Designing a minibinder against a bacterial DUF5615 domain-containing protein

Target sequence: MRFKVDENLPSELVGDLHAVGHQAETVLEEGLVGSPDPTILERVKREGRILLTMDRGIADVRAYPPEHYPGIVLFRPRTSGRGTVLAFIRHHLPAVLQTDLAGHLLVISERSIRIR

Starting binder: QLREIIVSIKEVDKEEVLKTLESEEENYGVLPIDEIMYLGEVLSELIEKMKEKGYKMEDIILFKKKKYVTAIGFLRKPGKKKSLMIVLKLPINQ

The predicted pose of the binder on its target:
Amino acid sequence: MRFKVDENLPSELVGDLHAVGHQAETVLEEGLVGSPDPTILERVKREGRILLTMDRGIADVRAYPPEHYPGIVLFRPRTSGRGTVLAFIRHHLPAVLQTDLAGHLLVISERSIRIR
Amino acid sequence: QLREIIVSIKEVDKEEVLKTLESEEENYGVLPIDEIMYLGEVLSELIEKMKEKGYKMEDIILFKKKKYVTAIGFLRKPGKKKSLMIVLKLPINQ
Repeated sequence: MRFKVDENLPSELVGDLHAVGHQAETVLEEGLVGSPDPTILERVKREGRILLTMDRGIADVRAYPPEHYPGIVLFRPRTSGRGTVLAFIRHHLPAVLQTDLAGHLLVISERSIRIR
Repeated sequence: QLREIIVSIKEVDKEEVLKTLESEEENYGVLPIDEIMYLGEVLSELIEKMKEKGYKMEDIILFKKKKYVTAIGFLRKPGKKKSLMIVLKLPINQ
């Protein structure tokens, strides 16, 4: 799978995804820092990349129907400490990688997983 | 070894069920990853069989409540007003 790691996620995730045989790059590597949500979504659609993000604005399925994108994963941790966020994402990463994400929105919170 | 999974299938108003699940979210526990992945795989196989019968997947929700991991799939045939709800419950040790 090919991923785009949003600017608000720990950059260690790029290495984590590479280590298990996936392609990944950050928004920082692409020069997209500070881009509005529609610009990032248009880019990942064009590139065929799954977006990993914590931006709740992307979860509006009426504004951004998931079927139009290669996959969107929204992480919703309860805390914002960098190490805690990284541990949360790493805990759930196996479930993300085993899910068929194409055309779907995957919302991962501490208490539930929802696939739309 | 196959674990015993409790299966329930019925027609529902998806939005009413989702509202109930949201009101109960505070009672959900920390997600056990191995059980979630197992139950999600079983549900996915059932959903693929239902897609062959003309259903489309609408939503999947996975959570832990009390001694169970639960996976819920909502599917709908085009033109139908109600959703088909598949519920899988897997007992876990605490």

All structures and binding effects described here come from computer predictions, not from measurements.

Trial 1. The template, meaning the best binder so far, is initially the starting design. Its loop residue L31 rests against target R111, S112 and I113 and makes a backbone hydrogen bond to H91, while its strand residue E58 grazes target I115 and R116. What happens with L to V at position 31 and E to V at position 58?

Prediction: Computed binding is about the same, and the template stays. V31 keeps the hydrogen bond and most of the packing but no longer reaches target I113. A smaller aliphatic side chain seems tolerable.

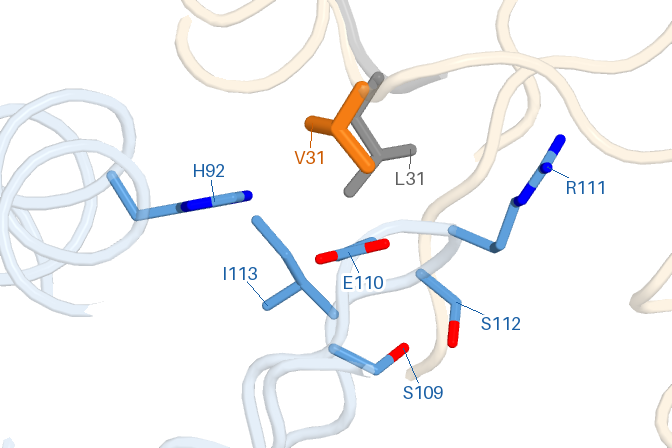
L to V at position 31 near target R111, S112 and I113, with the old side chain gray, the new one orange and target residues blue. Each close-up shows one of several predicted models, with close polar atoms joined by dashes; only those that persist from model to model count as bonds in the text.

Trial 2. M37, in the binder's second helix, packs against target A95 and Q98. What follows from M to Q at position 37 with L to M at loop position 31?

Prediction: The variant is predicted to bind worse. M31 trades target R111 for H92, and Q37 loses A95. A polar amide probably suits alanine's methyl group less well, though either substitution could be responsible.

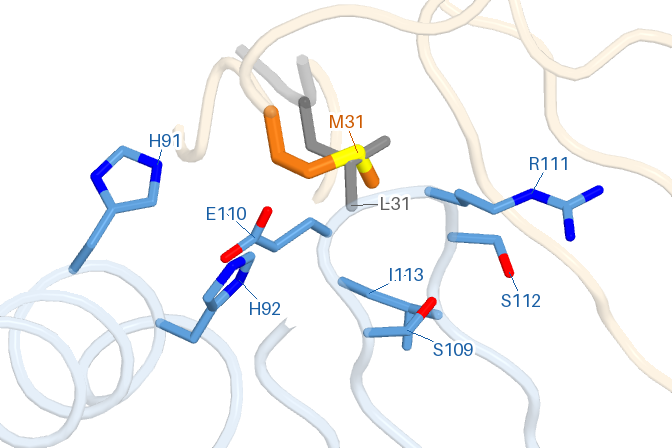
L to M at position 31 among target H91, H92 and S109 to I113.

Trial 3. Binder loop residue Y28 lies against target R111 and hydrogen-bonds to it through the backbone. How does Y to E at position 28 fare with M to N at position 37, facing target A95 and Q98?

Prediction: Computed binding goes down. E28 only brushes target R111 despite their opposite charges, and N37 hardly reaches A95. Both substitutions appear to give up packing surface.

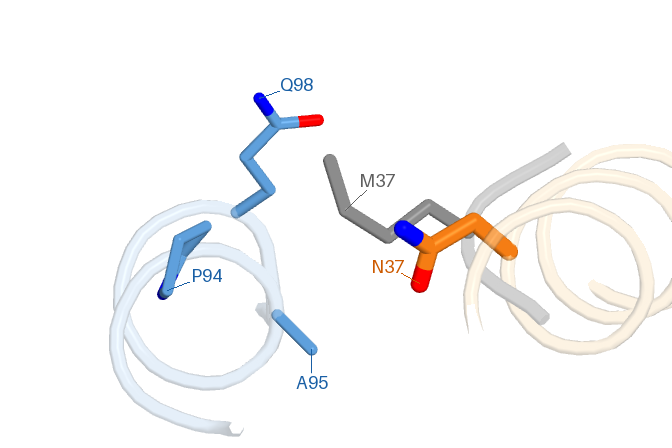
M to N at position 37 beside target P94, A95 and Q98.

Trial 4. Binder strand residue L62 pairs its backbone with target I113 and packs against it, while helix residue E48 has no steady target contact. What about E to K at position 48 and L to Y at position 62?

Prediction: Predicted affinity rises, and this variant becomes the template. Y62 keeps the same contacts, K48 stays off the target, and binder M37 gains a backbone hydrogen bond to target Q98. The ring may cover I113 better, but neither substitution is tested alone.

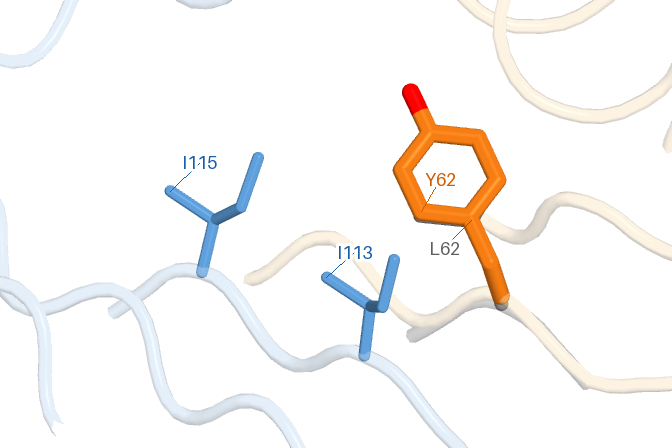
L to Y at position 62 beside target I113 and I115.

Trial 5. In the template, helix residue I36 lightly touches target A95 and I113, and strand residue F63 skims target R111 and S112. What comes of I to Q at position 36 and F to T at position 63?

Prediction: The pair is expected to hurt. Q36 packs against target I113 and T63 remains peripheral, but binder Y28 loses its hydrogen bond to target R111, and L31 its packing there. The original hydrophobic residues may help position the binder's loop.

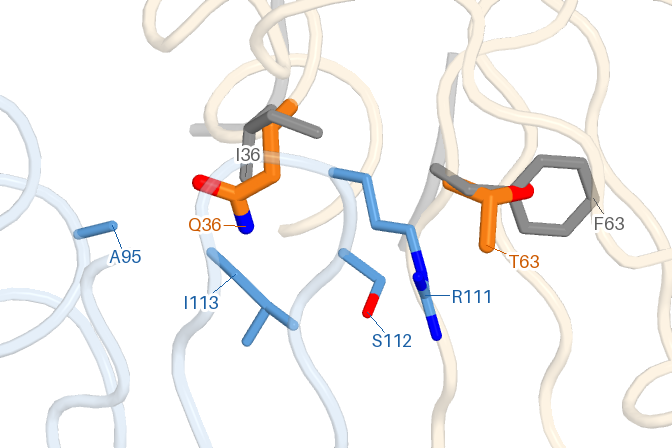
I to Q at position 36 and F to T at position 63 near target A95 and R111 to I113.

Trial 6. Binder helix residue I33 sits against target H91 and H92, near L31 and its contacts with target R111 to I113. What is the effect of L to K at position 31 and I to D at position 33?

Prediction: Predicted affinity falls sharply, and no reliable binding arrangement emerges. Burying charges where nonpolar side chains sat is probably costly.

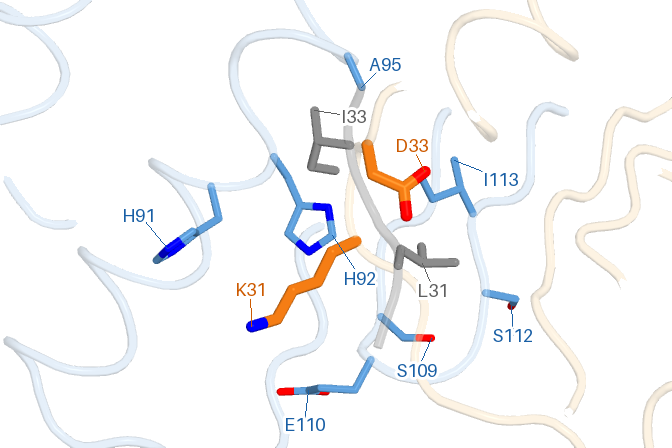
L to K at position 31 and I to D at position 33 near target H91, H92 and I113.

Trial 7. Binder M37 now touches target P94, A95 and Q98, and strand residue I61 lies along target R114. How do M to Y at position 37 and I to L at position 61 perform?

Prediction: This design is predicted to bind much worse. L61 still meets target R114, but Y37 retains only packing against Q98. A rigid ring may fit this helix surface less well than flexible methionine.

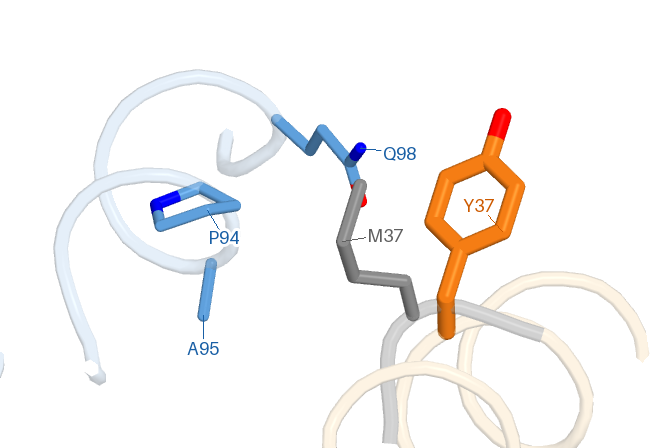
M to Y at position 37 opposite target P94, A95 and Q98.

Trial 8. Binder loop residue E25 hydrogen-bonds to target S109 and touches R111, while Y62 pairs with target I113. What results from E to Q at position 25 and Y to D at position 62?

Prediction: Computed binding drops steeply, leaving no dependable model of the complex. Aspartate favors strands poorly and puts a charge beside target I113, making it the likelier cause.

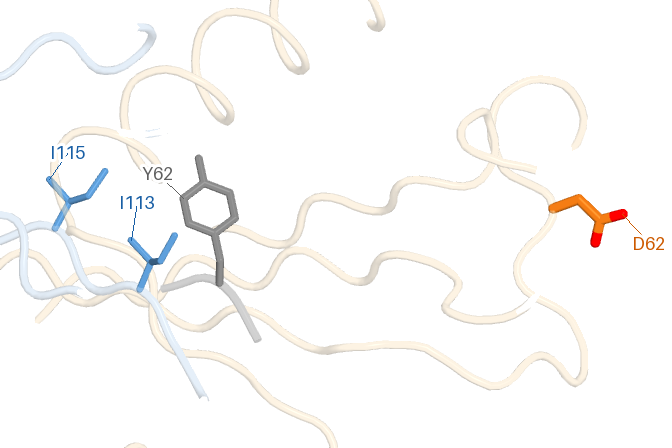
Y to D at position 62 near target I113 and I115, with the variant laid onto the earlier design's pose.

Trial 9. Binder I36 grazes target A95 and I113, and I61 rests on target R114. What happens with I to R at position 36 and I to Q at position 61?

Prediction: Predicted affinity decreases greatly, and the binder docks differently. R36 forms salt bridges with target E7, D37 and D55, while Q61 hydrogen-bonds to target R82. Arginine probably suits the original nonpolar surroundings poorly.

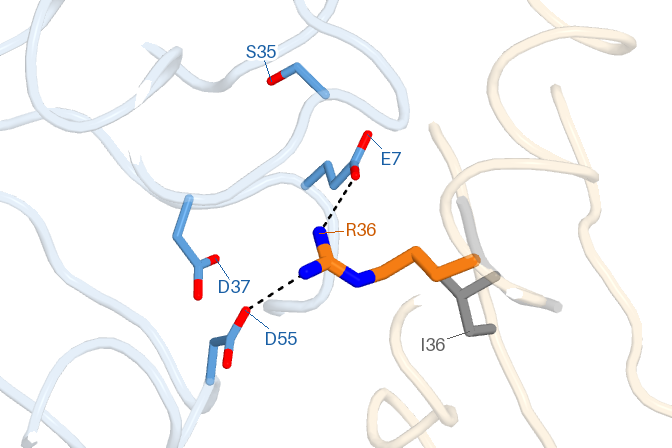
I to R at position 36 near target E7, S35, D37 and D55, with the old binder laid onto the new pose.

Trial 10. Neither E22 in the binder's first helix nor E45 in its second contacts the target steadily. What about E to Y at position 22 and E to F at position 45?

Prediction: The variant is predicted to bind better and becomes the template. Y22 only skims target R111 and R114, and F45 makes no steady contact. Binder V30 and I36 gain packing against target H91 and I113, respectively, while Y28 loses its hydrogen bond. The benefit may be indirect, as the new side chains' contacts explain little.

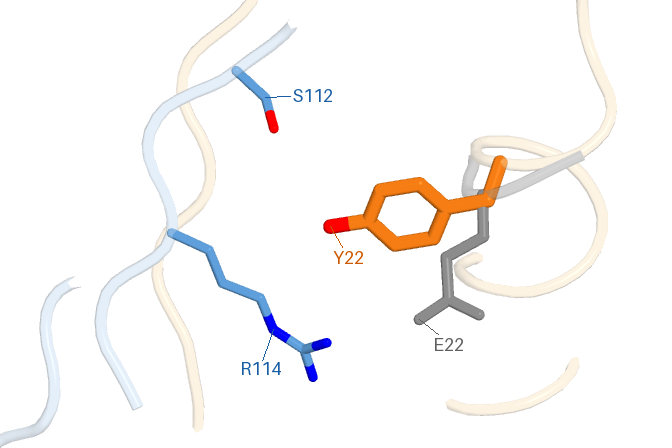
E to Y at position 22 near target S112 and R114.

Trial 11. Binder I33 covers target H91, H92 and A95, and strand residue D59 forms a salt bridge with target R114. How do I to N at position 33 and D to E at position 59 fare?

Prediction: They are expected to hurt considerably. E59 preserves the salt bridge, but N33 exchanges its packing for a hydrogen bond to the target H91 backbone, and binder M37 loses most of its contacts. Losing isoleucine probably loosens the fit between the helices.

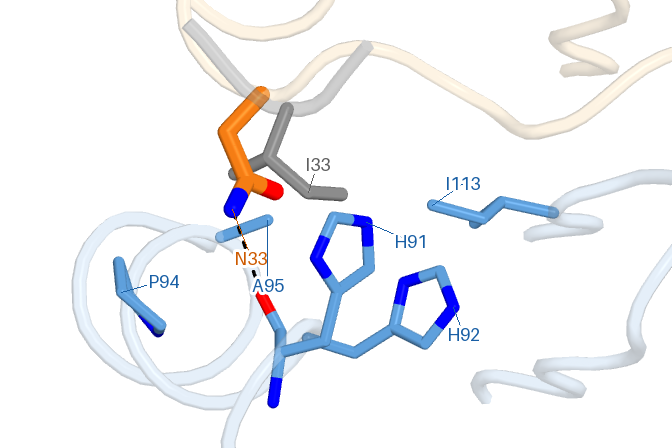
I to N at position 33 beside target H91, H92 and A95.

Trial 12. Binder loop residue V30 leans on target H91, and M37 spans target P94, A95 and Q98. What follows from V to P at position 30 and M to Y at position 37?

Prediction: Computed binding goes far down. P30 still touches target H91, whereas Y37 again reaches only Q98. The repetition points toward tyrosine, although proline may also strain the loop.

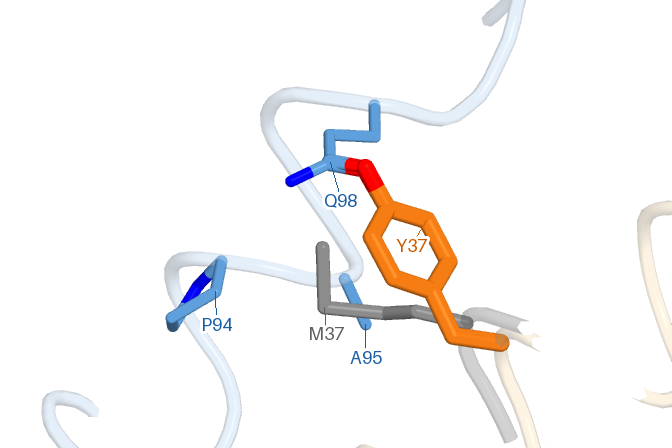
M to Y at position 37 near target P94, A95 and Q98.

Trial 13. Binder L31 nestles against target E110 to I113, and I61 against target R114. What comes of L to Q at position 31 and I to E at position 61?

Prediction: Predicted affinity falls a long way. Q31 hydrogen-bonds to the backbone of target E110 and R111, and E61 forms salt bridges with target R111 and R114. These polar bonds apparently cannot repay the lost leucine packing and the cost of shedding water.

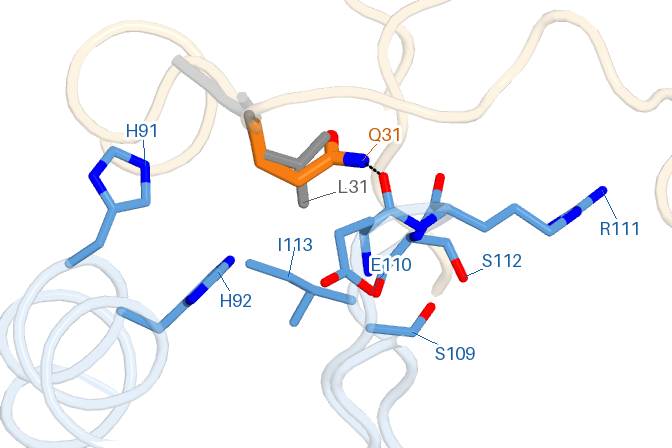
L to Q at position 31 among target H91, H92 and S109 to I113.

Trial 14. Binder strand residue M57 brushes target H104 and I115, while M37 lies across target P94, A95 and Q98. What is the effect of M to Q at position 37 and M to L at position 57?

Prediction: The design is predicted to bind far worse. Q37 makes only glancing contacts, L57 has no steady ones, and binder V30 and I36 lose their packing. Again, glutamine seems a poor stand-in for methionine.

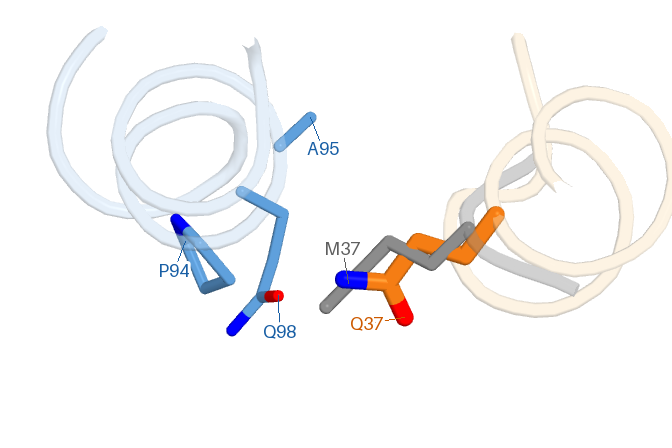
M to Q at position 37 facing target P94, A95 and Q98.

Trial 15. Binder loop residue E24 makes a backbone hydrogen bond to target R111, and D59 pairs with target R114. What about E to Q at position 24 and D to S at position 59?

Prediction: Predicted affinity decreases markedly. Both interactions disappear, as does packing by binder V30 and I36, although binder E25 takes up a salt bridge with target R114. The binder may shift, but which substitution drives this is unclear.

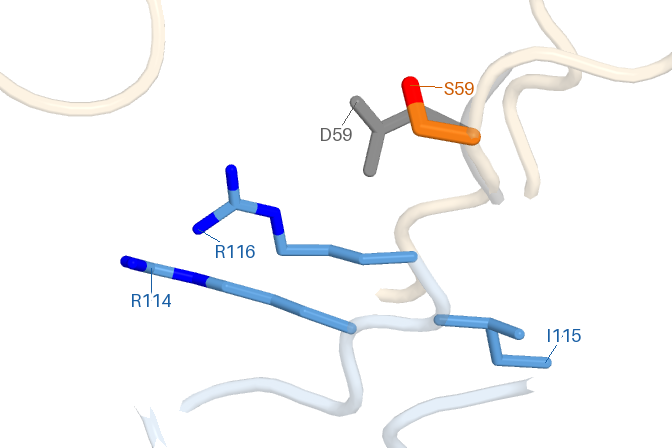
D to S at position 59 beside target R114, I115 and R116.

Trial 16. Binder strand residue K64 just reaches target R111, and L31 sits against target E110 to I113. How do L to F at position 31 and K to I at position 64 perform?

Prediction: Computed binding goes down drastically, with no trustworthy placement of the binder. Phenylalanine may be too bulky here, though I64 could contribute.

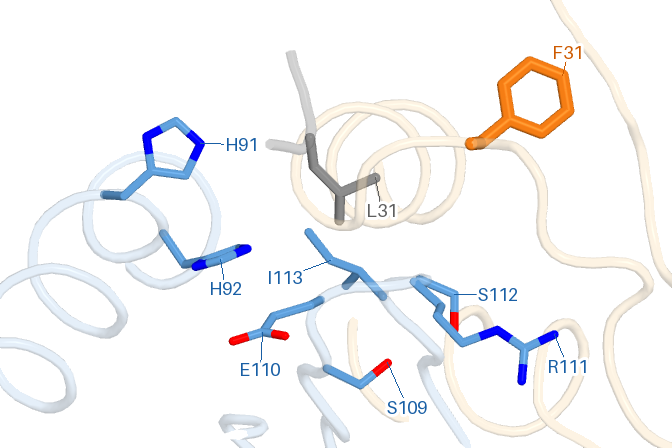
L to F at position 31 near target H91, H92 and S109 to I113, with the variant laid onto the earlier design's pose.

Trial 17. Binder Y28 rests on target R111, and strand residue I60 both pairs its backbone with target I115 and packs against it. What results from Y to M at position 28 and I to F at position 60?

Prediction: The pair is expected to hurt badly. F60 keeps the same contacts, but M28 hardly touches target R111, and binder V30 and I36 lose their packing. Either losing the ring at 28 or adding bulk at 60 could unsettle the fit.

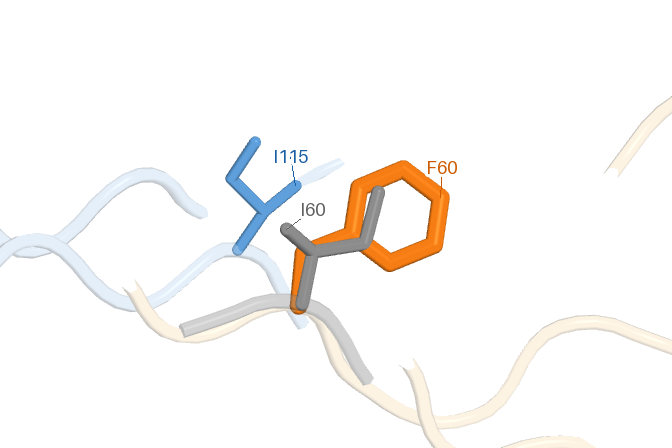
I to F at position 60 beside target I115.

Trial 18. Binder loop residue E26 has no steady target contact, and D59 holds its salt bridge to target R114. What happens with E to Q at position 26 and D to L at position 59?

Prediction: Predicted affinity is essentially unchanged, and the template stays. Q26 remains off the target, L59 packs against target R116, and binder M57 against target H104. This packing may offset the lost salt bridge, which therefore seems replaceable.

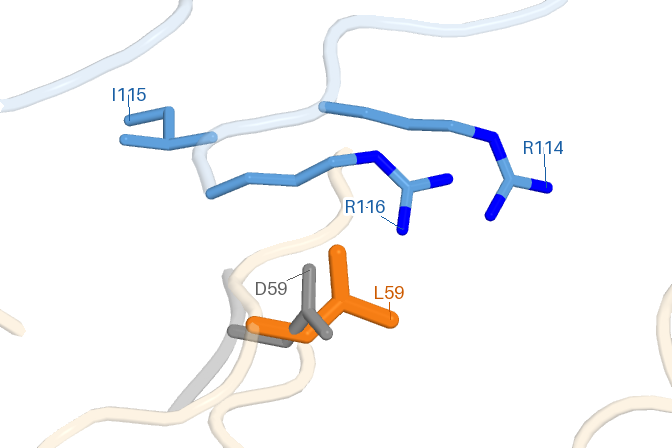
D to L at position 59 beside target R114, I115 and R116.

The best design comes from trial 10 and is predicted to bind better than the start, with a confidently modelled interface. It carries E to Y at position 22, E to F at position 45, E to K at position 48 and L to Y at position 62.

Final binder: QLREIIVSIKEVDKEEVLKTLYSEEENYGVLPIDEIMYLGEVLSFLIKKMKEKGYKMEDIIYFKKKKYVTAIGFLRKPGKKKSLMIVLKLPINQ

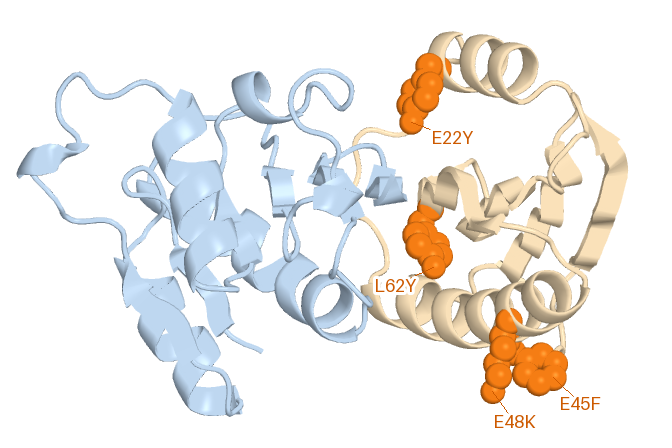
The final complex, with the target pale blue, the binder pale orange and side chains that differ from the start as orange spheres.

Because substitutions came in pairs, preferences at single positions are inferences. The predictions favor a binder strand that pairs with target I113 and I115, with isoleucine at 60 and tyrosine or leucine at 62, and isoleucine at 61 along target R114. Position 59 accepts aspartate or leucine. Against the target helix from H91 to Q98, they favor isoleucine at 33 and methionine at 37, with isoleucine at 36 reaching target I113. Near target R111, they favor tyrosine at 28 and a compact aliphatic residue, leucine or valine, at 31.

The predictions argue against polar or charged residues at 31, 33, 36 and 37, aromatic rings at 31 and 37, and aspartate at 62. Above all, they favor keeping well-fitted nonpolar packing over trading it for extra hydrogen bonds or salt bridges.